# Antibody mutations at the interface with CyaY

The target is the bacterial iron donor protein CyaY.

Target sequence: MEAESQYFARAKEAFTRIEAAFDQIDVDVVDCERTTSDVITMLFLNGVKCVVNTQRPTQQIWVASNAQAWHFAWDESASKWLDPRREGSELFDTLTRIVVTNASLELEF

Starting Fv, with heavy chain (HC) and light chain (LC) each numbered sequentially: VH: EVKLDETGGGLVQPGRPMKLSCVASGFVFKFYYHNWVRQSPEKGLEWVAQIKRQINGGETYYSDSVKGRFTISRDDSKSSVYLQMNNLRAEDMGIYYCTSGRRSKYYWGQGTLVTVSA VL: DVVMTQTPLSLPVSLGDQASISCRSSQSLLDSSGNNYLHWYLQKPGQSPKLLIYKASNRYSGVPDRFSGSGSGTDFTLKISRVEAEDLGVYFCSQDLQLPYTFGGGTKLEIK

Structure prediction before any mutation:
């Protein structure tokens, strides 16, 4: 119960942070939409889509783009969302790289 | 330069159909929701219909006053949005604006006048 | 439906006066991210509405700094610090937090 409640609070914070990063970005460059309470979708001019969703059974945040997928879990010691199977990728660094690759835009989350 | 150019308005008899068109330029049309908003002296500004993006399934929404009579559609390849209006009534009279919106972007056309008169 | 109520309906002014227009919504326009989905438009005779202020307080591109918006939740205000002739017309508030999108009835800013 306490761990699940912390997961929801952290995931909500992460999603809010992702949305806020796009508030100042020209929608004609890249668009970010909260398609459901659990899903954020990024749309790029090149036709690429990046989907960010909660995954409650594993208490993760999943990212999928260009046939790649990341499964981020909260790391208590680092206080970060990490995917150890992807060389310890960090959620927001991964999103930054996706946006740079597909929009030539250096976005800080 | 952003432009939304509505056409298709004019005089129509009650009960008859009319189709409005709106051609857009100067922005990435497929990334936006599109709406029709009408304005009359009696009711002011009224939202009429919306179409969401194709990637979101192209869902459509209608004000209660037009449900079942009006159909909004979009063609992203032509940067165009349409309003098919069936069974027009006197209360549908007004200036119809095409609008496009997403986050901080809110674009309006010049409007096209629809007059419903026996 | 969210009801949008503007006051006053008519606002006679002299050039150079400060003007203040109120908009009240029947429901909060504040989302969970802290954004107020309340917008202000000016419509001059024979023209379409033009956006002035978005999300309660942000001036749209090209809008003079004599226009300012404030408020949150259900109560919002548009202020014009020194009215100029180009500012005359009808002001509308609108909400786009939820469908149906709704508009205030308008406030006509006119010369005394």
């Amino acid at each position: 119960m306490e761990a699940e409640s912390q997961y929801f609070a952290r995931a909500k914070e992460a999603f809010t942070r992702i949305e806020a990063a796009f508030d100042q970005i020209d929608v004609d460059v890249v668009d970010c939409e909260r398609t459901t309470s659990d899903v954020i979708t990024m749309l790029f001019l090149n036709g690429v889509k990046c989907v960010v969703n909660t995954q409650r059974p594993t208490q993760q945040i999943w990212v999928a783009s260009n046939a790649q997928a990341w499964h981020f879990a909260w790391d208590e010691s680092a206080s970060k969302w990490l995917d150890p199977r992807r060389e310890g990728s960090e959620l927001f660094d991964t999103l930054t790289r996706i946006v740079v690759t597909n929009a030539s835009l250096e976005l800080e989350f | 330069e952003v432009k939304l150019d509505e056409t298709g308005g004019g005089l129509v008899q009650p009960g008859r159909p009319m189709k409005l068109s709106c051609v857009a330029s100067g922005f990435v049309f497929k990334f936006y929701y599109h709406n029709w908003v009408r304005q009359s002296p009696e009711k002011g500004l009224e939202w009429v219909a919306q179409i969401k993006r194709q990637i979101n399934g192209g869902e459509t929404y209608y004000s209660d006053s037009v449900k079942g009579r009006f159909t909004i559609s979009r063609d992203d390849s032509k940067s165009s949005v349409y309003l098919q209006m069936n069974n027009l009534r006197a209360e549908d009279m007004g200036i119809y604006y095409c609008t496009s919106g997403r986050r901080s972007k809110y674009y309006w056309g010049q409007g096209t006048l629809v007059t419903v008169s026996a | 439906d969210v009801v949008m109520t503007q006051t006053p309906l008519s606002l006679p002014v002299s050039l150079g006066d400060q003007a203040s227009i109120s908009c009240r919504s029947s429901q909060s326009l504040l989302d969970s991210s802290g954004n107020n989905y309340l917008h202000w438009y000016l419509q001059k005779p024979g023209q379409s509405p033009k956006l002035l202020i978005y999300k309660a307080s942000n001036r749209y591109s090209g809008v003079p700094d004599r226009f300012s918006g404030s408020g949150s939740g259900t109560d919002f205000t548009l202020k014009i610090s020194r009215v100029e002739a180009e500012d005359l017309g009808v002001y509308f508030c609108s909400q786009d937090l939820q469908l149906p999108y709704t508009f205030g009835g308008g406030t006509k800013l006119e010369i005394k």

Every structure and effect described here is a prediction, and none rests on a binding measurement.

## The HC loops and the target's acidic residues

Step 1 mutates HC tyrosine 32 to histidine in CDR-H1, plus isoleucine 55 to leucine and asparagine 56 to arginine in CDR-H2. This is computed to be strongly unfavorable against the template, meaning the best design so far. HC Tyr32 hydrogen-bonds to target Asp28, HC Ile55 lies against target Leu43 and Lys49, and HC Asn56 hydrogen-bonds to target Glu33. The variant cannot be placed reliably, leaving the cause open.

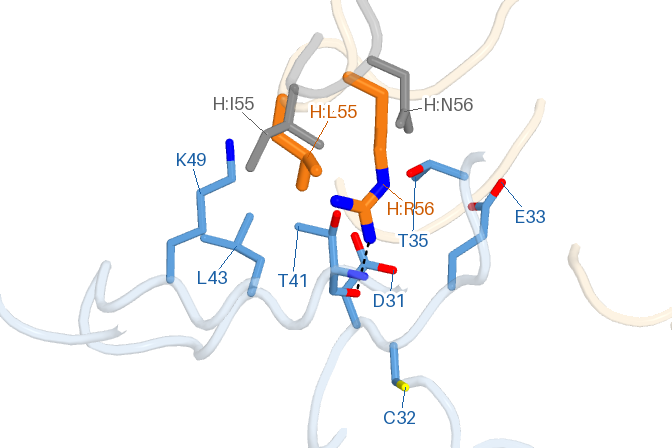
HC asparagine 56 to arginine and isoleucine 55 to leucine near target Glu33 and Leu43, with old side chains gray, new ones orange and target residues blue. Dashes in these pictures mark polar contacts in a single prediction; some don't hold up in repeat predictions, and the text doesn't count them.

Step 2 takes HC phenylalanine 31 to tyrosine and, in CDR-H3, arginine 102 to glutamine and arginine 103 to tyrosine. The computed effect is very unfavorable. In the template, HC Phe31 covers target Leu43, Phe44 and Leu45, and both arginines form salt bridges with target Asp31. Losing those charges may matter, but no trustworthy pose emerges to confirm it.

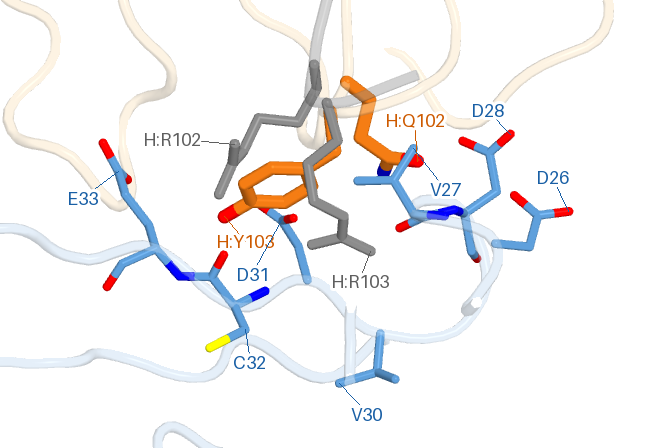
HC arginine 103 to tyrosine and arginine 102 to glutamine, overlaid on the earlier pose near target Val27 and Asp31.

In step 3, HC phenylalanine 31 to leucine alone is computed to be strongly unfavorable, and the binding mode becomes uncertain. Leucine is still hydrophobic, so the target patch from Leu43 to Leu45 probably needs the ring's size and flat shape as well.

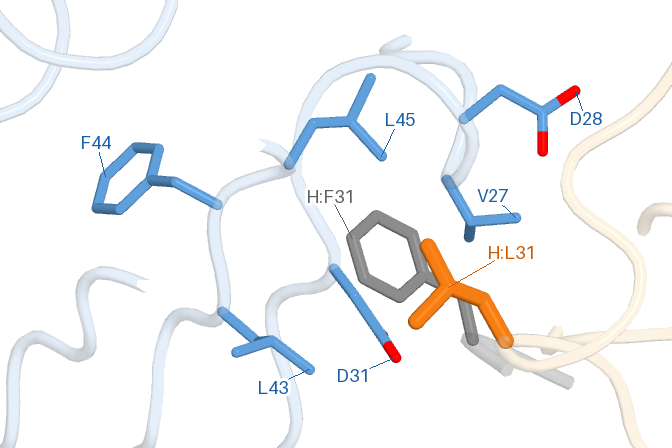
HC phenylalanine 31 to leucine beside target Leu43, Phe44 and Leu45.

Step 4 pairs HC isoleucine 55 to methionine with arginine 103 to methionine, and is computed to be highly unfavorable. HC Arg103 donates hydrogen bonds to the target backbone at Phe22, Ile25 and Cys32, which methionine's side chain cannot do. That is a plausible cause, though the pose is unresolved and neither mutation is isolated.

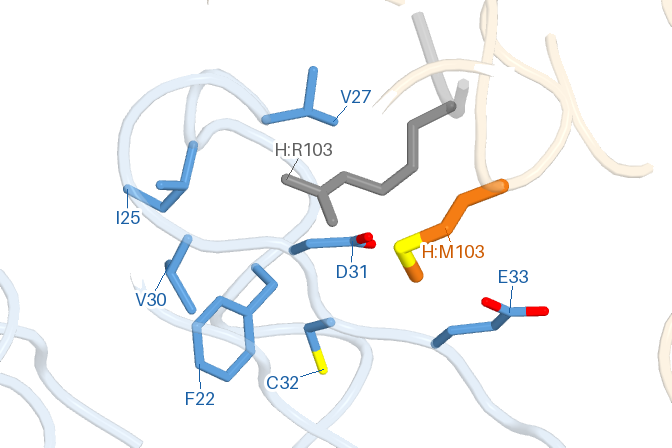
HC arginine 103 to methionine near target Phe22, Ile25 and Cys32.

Step 5 changes HC tyrosine 33 to histidine, arginine 102 to glutamate and arginine 103 to aspartate. The trio is computed to be unfavorable. HC Tyr33, in CDR-H1, only grazes target Glu33, while the new acids replace partners of target Asp31. Charge repulsion seems likely, although there is no dependable complex to inspect.

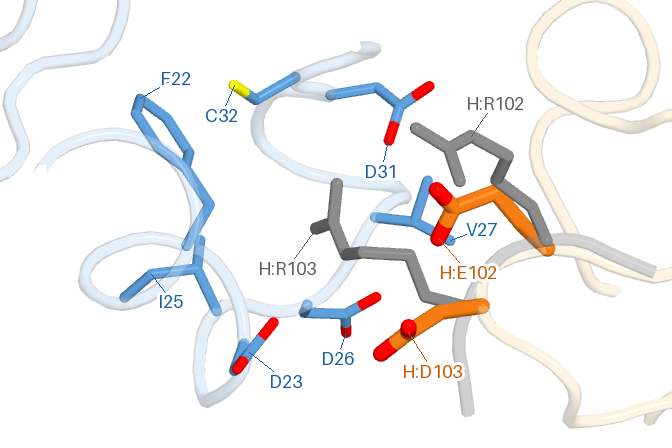
HC arginine 103 to aspartate and arginine 102 to glutamate, overlaid on the earlier pose near target Asp31 and Cys32.

## CDR-H1 and the LC loops

For step 6, HC phenylalanine 27 to tyrosine (CDR-H1), LC asparagine 35 to arginine (CDR-L1) and LC lysine 55 to glutamate (CDR-L2) are together computed to be very unfavorable. HC Phe27 just brushes target Asp28, and neither LC residue has a lasting contact. These contacts do not explain why the pose becomes uncertain.

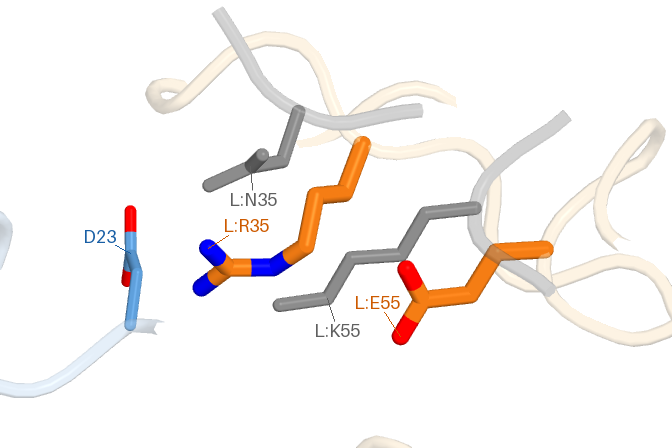
LC asparagine 35 to arginine and lysine 55 to glutamate, with target Asp23.

Step 7 combines HC tyrosine 32 to arginine, HC arginine 53 to proline and LC asparagine 35 to tyrosine. A large unfavorable change is computed, with no convincing placement. The template uses HC Tyr32 against target Val27 and Asp28, and HC Arg53 in CDR-H2 to pair with target Asp31 and Glu33. Proline cannot keep those salt bridges and may also distort the loop.

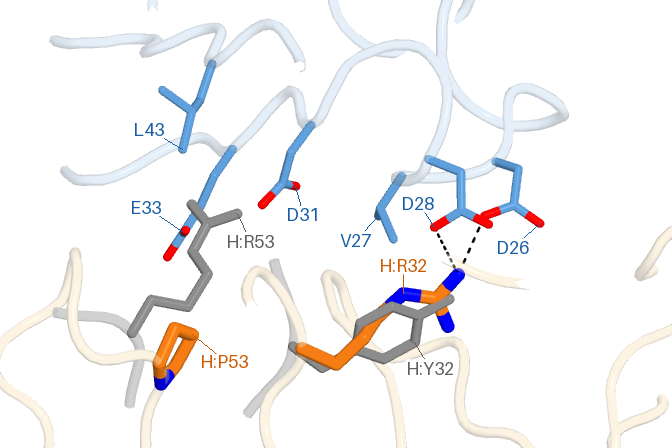
HC tyrosine 32 to arginine and arginine 53 to proline near target Asp28, Asp31 and Glu33.

Step 8 stays within CDR-H1: HC phenylalanine 27 to tyrosine, valine 28 to threonine and tyrosine 32 to tryptophan. It is computed to be strongly unfavorable. HC Val28 rests on target Asp28 and Leu45, and its backbone hydrogen-bonds to that aspartate. Tryptophan may be too bulky to take over the neighboring tyrosine's role, but the variant's orientation is unclear.

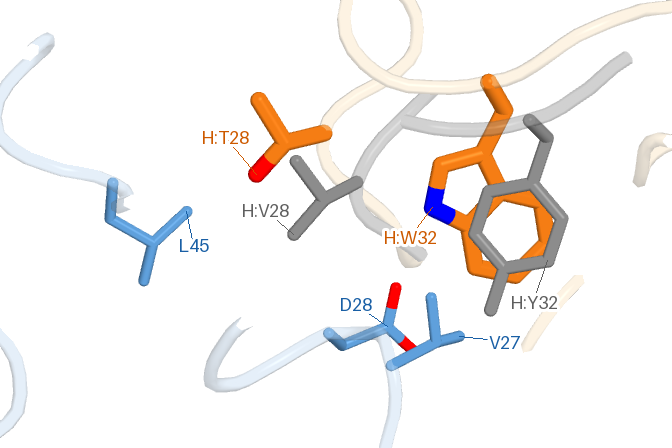
HC tyrosine 32 to tryptophan and valine 28 to threonine, overlaid on the earlier pose near target Val27, Asp28 and Leu45.

## CDR-H2, CDR-H3 and the strand around target Asp31

Step 9, HC serine 104 to asparagine in CDR-H3, is computed to be favorable and becomes the template. Neither side chain touches the target consistently, and HC Arg53 even loses its packing against target Glu33. The contacts offer no explanation, though an effect on loop shape is possible.

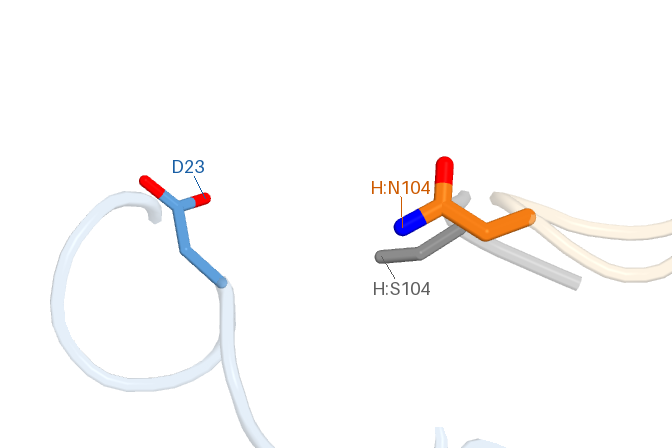
HC serine 104 to asparagine, with target Asp23.

In step 10, HC valine 28 to serine with arginine 102 to lysine is computed to be very unfavorable, and gives no reliable pose. Serine offers less surface to target Leu45. Lysine keeps the charge but may not reproduce how HC Arg102 engages both target Asp31 and the Cys32 backbone.

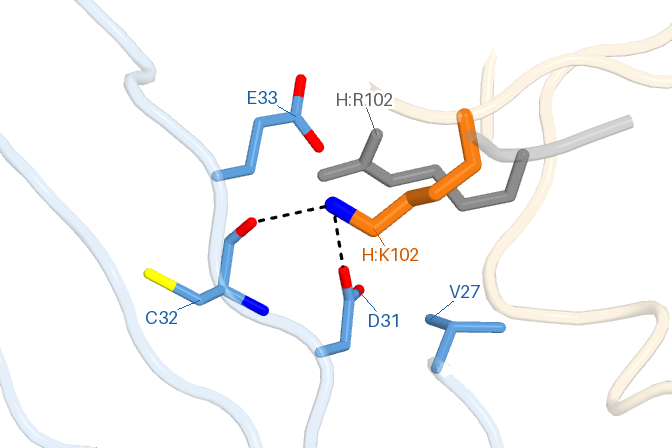
HC arginine 102 to lysine near target Val27, Asp31 and Cys32.

Step 11 brings HC isoleucine 55 to leucine together with arginine 102 to asparagine. The pair is computed to be strongly favorable, and both enter the template. HC Leu55 keeps target Leu43, leaves Lys49, and spreads over Asp31, Cys32, Glu33 and Thr41. HC Asn102 still touches target Val27 and holds Asp31 by a hydrogen bond instead of a salt bridge.

Nearby, HC Phe31 gains target Val30 and Asp31, and HC Arg53 packs against that aspartate. Salt bridges from HC Arg103 to target Asp31 and HC Lys105 to target Asp28 disappear, as does a hydrogen bond from HC Tyr33 to target Glu33. Closer packing appears to outweigh these losses, though the credit cannot be divided between the mutations.

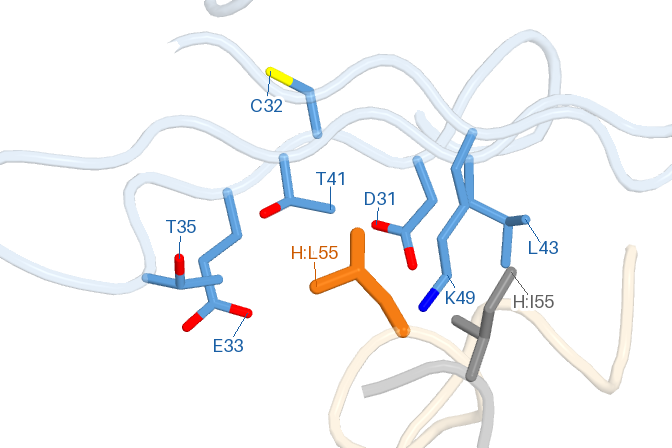
HC isoleucine 55 to leucine among target Asp31, Glu33, Thr41 and Leu43.

Step 12 mutates HC arginine 53 to lysine, asparagine 56 to arginine and arginine 103 to lysine. This is computed to be favorable, and all three are carried forward. HC Lys53 preserves the salt bridges to target Asp31 and Glu33. HC Arg56 turns a hydrogen bond with target Glu33 into a salt bridge and reaches Thr35, including its backbone. HC Lys103 retains target Val27 and the Cys32 backbone but releases Phe22 and Ile25.

The added charge pairing may drive the gain. Since HC Leu55 and Arg56 both appeared in step 1, that earlier loss probably reflects HC His32 or the different background.

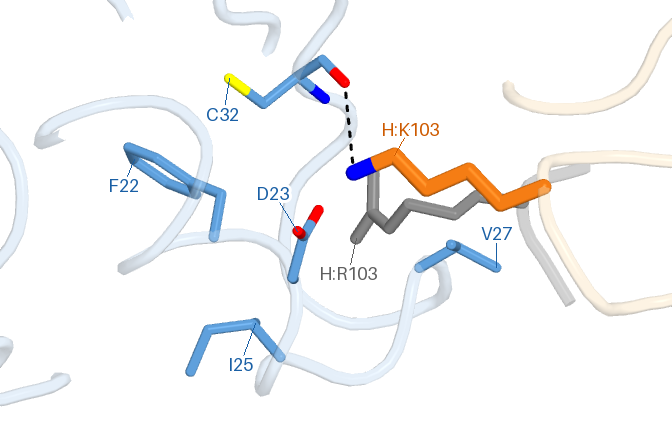
HC arginine 103 to lysine near target Phe22, Ile25, Val27 and Cys32.

## CDR-L3 and the rim near target Leu43 and Leu45

Step 13 alters CDR-L3 with LC leucine 97 to tyrosine, glutamine 98 to glutamate and tyrosine 101 to phenylalanine. The result is computed to be neutral, so the template stands. None of these positions engages the target before or after, which probably explains the tolerance.

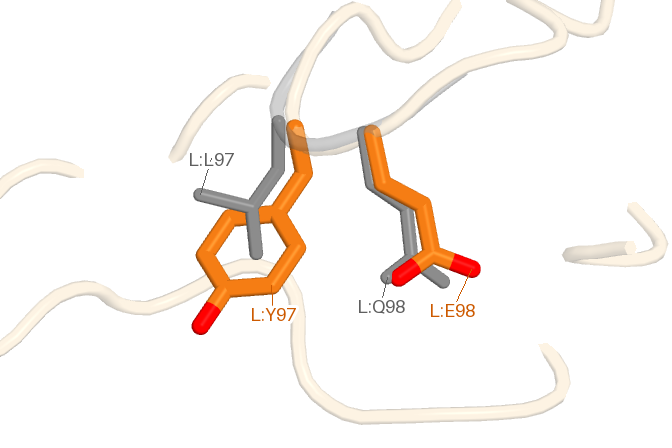
LC leucine 97 to tyrosine and glutamine 98 to glutamate, with no target residue near enough to draw.

In step 14, HC lysine 30 to isoleucine in CDR-H1 is computed to make little difference and is not kept. Its hydrogen bond to the target Leu45 backbone goes, as does the salt bridge from HC Lys105 to target Asp26, while HC Leu55 picks up target Met42. The lost polar contacts seem dispensable or compensated.

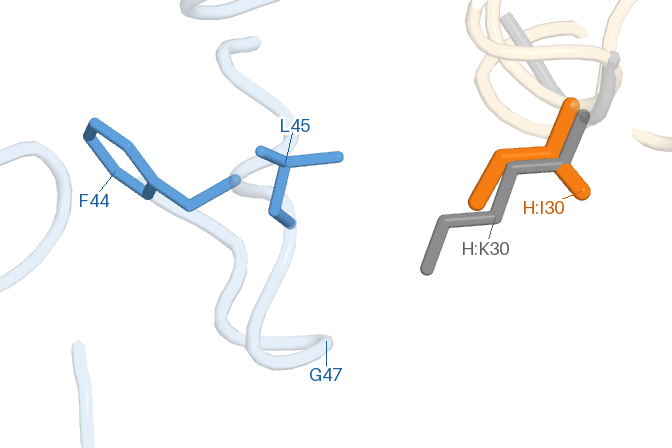
HC lysine 30 to isoleucine beside target Phe44, Leu45 and Gly47.

A neutral effect is computed for step 15, HC glutamine 54 to alanine with LC glutamine 98 to glutamate, leaving the template unchanged. Shortening this CDR-H2 side chain removes most of its contact with target Leu43, and the LC position stays out of reach. That packing apparently contributes little.

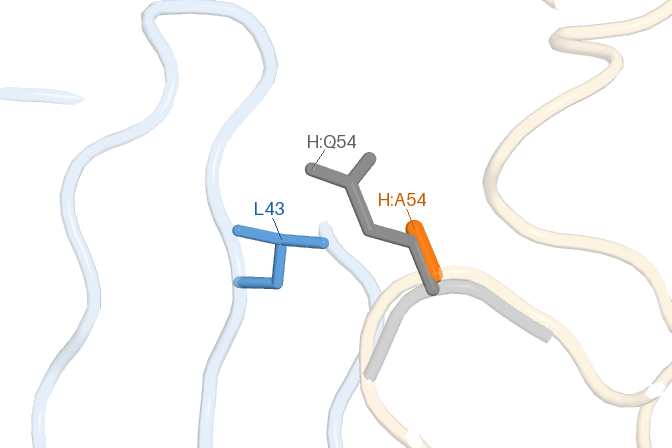
HC glutamine 54 to alanine beside target Leu43.

## Around target Val27 and Asp28

Step 16 introduces HC phenylalanine 27 to glycine, phenylalanine 31 to asparagine and arginine 56 to proline, and is computed to be strongly unfavorable. HC Asn31 hydrogen-bonds to the target Val27 backbone but abandons Leu43, Phe44 and Leu45. HC Pro56 loses target Glu33 and Thr35, while HC Gly27 stays marginal, like the phenylalanine. Step 3 suggests that removing the ring at HC position 31 could be enough by itself.

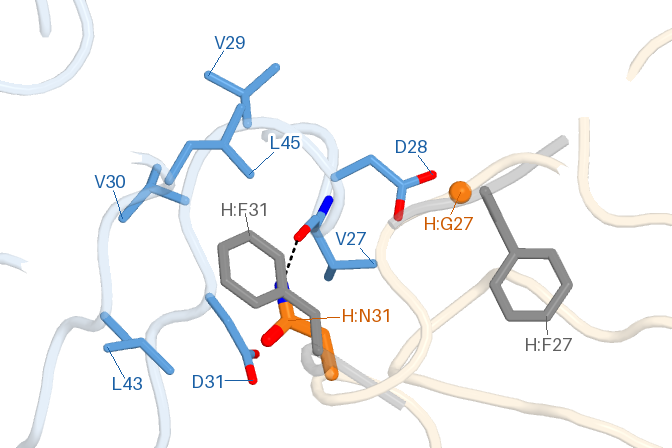
HC phenylalanine 31 to asparagine and phenylalanine 27 to glycine near target Val27, Asp28, Leu43 and Leu45.

Step 17, HC asparagine 102 to lysine alone, is computed to be highly unfavorable. The lysine does form a salt bridge with target Asp31. However, HC Tyr32 and Lys103 both leave target Val27, and HC Lys103 trades the target Cys32 backbone for Asp23. Lysine, also present here in step 10, seems to disturb its neighbors more than its charge repays.

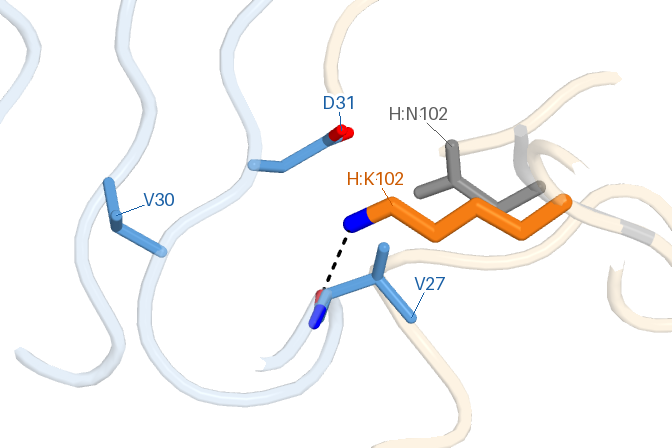
HC asparagine 102 to lysine near target Val27, Val30 and Asp31.

Step 18 makes HC valine 28 to threonine, glutamine 54 to alanine and, in CDR-H3, glycine 101 to threonine. It is computed to be roughly neutral and is not adopted. HC Thr28 keeps valine's contacts and adds a hydrogen bond to the target Asp28 backbone. HC Ala54 only skims the target, and HC position 101 remains unengaged. HC Tyr32 loses target Val27, and HC Lys105 loses target Asp26. The tolerance of HC Thr28 here points toward the aromatic mutations as the trouble in step 8.

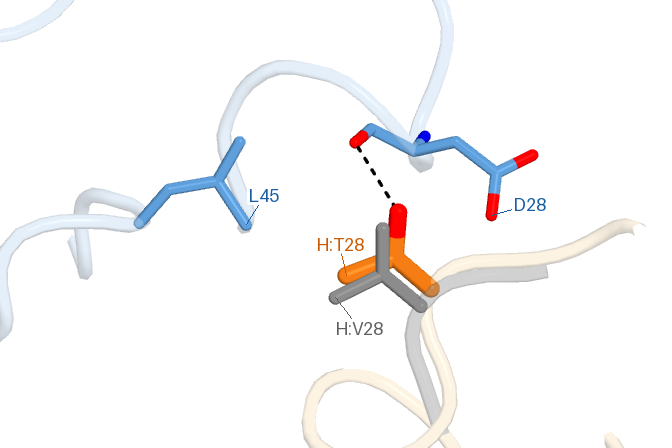
HC valine 28 to threonine beside target Asp28 and Leu45.

## The interface as a whole

The best design is the template from step 12, carrying HC Lys53, Leu55, Arg56, Asn102, Lys103 and Asn104. It is computed to be far more favorable than the start, with a confidently modelled interface.

Final sequence: VH: EVKLDETGGGLVQPGRPMKLSCVASGFVFKFYYHNWVRQSPEKGLEWVAQIKKQLRGGETYYSDSVKGRFTISRDDSKSSVYLQMNNLRAEDMGIYYCTSGNKNKYYWGQGTLVTVSA VL: DVVMTQTPLSLPVSLGDQASISCRSSQSLLDSSGNNYLHWYLQKPGQSPKLLIYKASNRYSGVPDRFSGSGSGTDFTLKISRVEAEDLGVYFCSQDLQLPYTFGGGTKLEIK

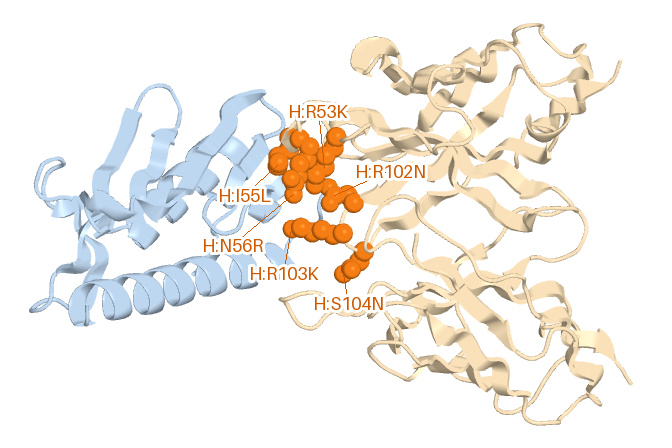
The final complex, with target pale blue, binder pale orange and side chains that differ from the start as orange spheres.

The predictions favor an interface carried by the HC loops. Hydrophobic coverage comes from phenylalanine at HC 31, over target Leu43 to Leu45, and leucine at HC 55, across the adjacent strands. Target Asp28 suits valine or threonine at HC 28 and tyrosine at HC 32, although that tyrosine is only ever replaced alongside other mutations.

For target Asp31 and Glu33, the predictions favor basic residues at HC 53 and 56, with a compact, neutral asparagine at HC 102. HC 103 suits lysine or arginine, which can donate a hydrogen bond to the target Cys32 backbone. HC 30, HC 54 and the tested CDR-L3 positions look tolerant.

They disfavor replacing HC Phe31, placing lysine at HC 102, and combinations that put acids at HC 102 and 103 or proline in CDR-H2. Even on this acidic surface, an extra salt bridge is not expected to strengthen binding if it disrupts the packing around it.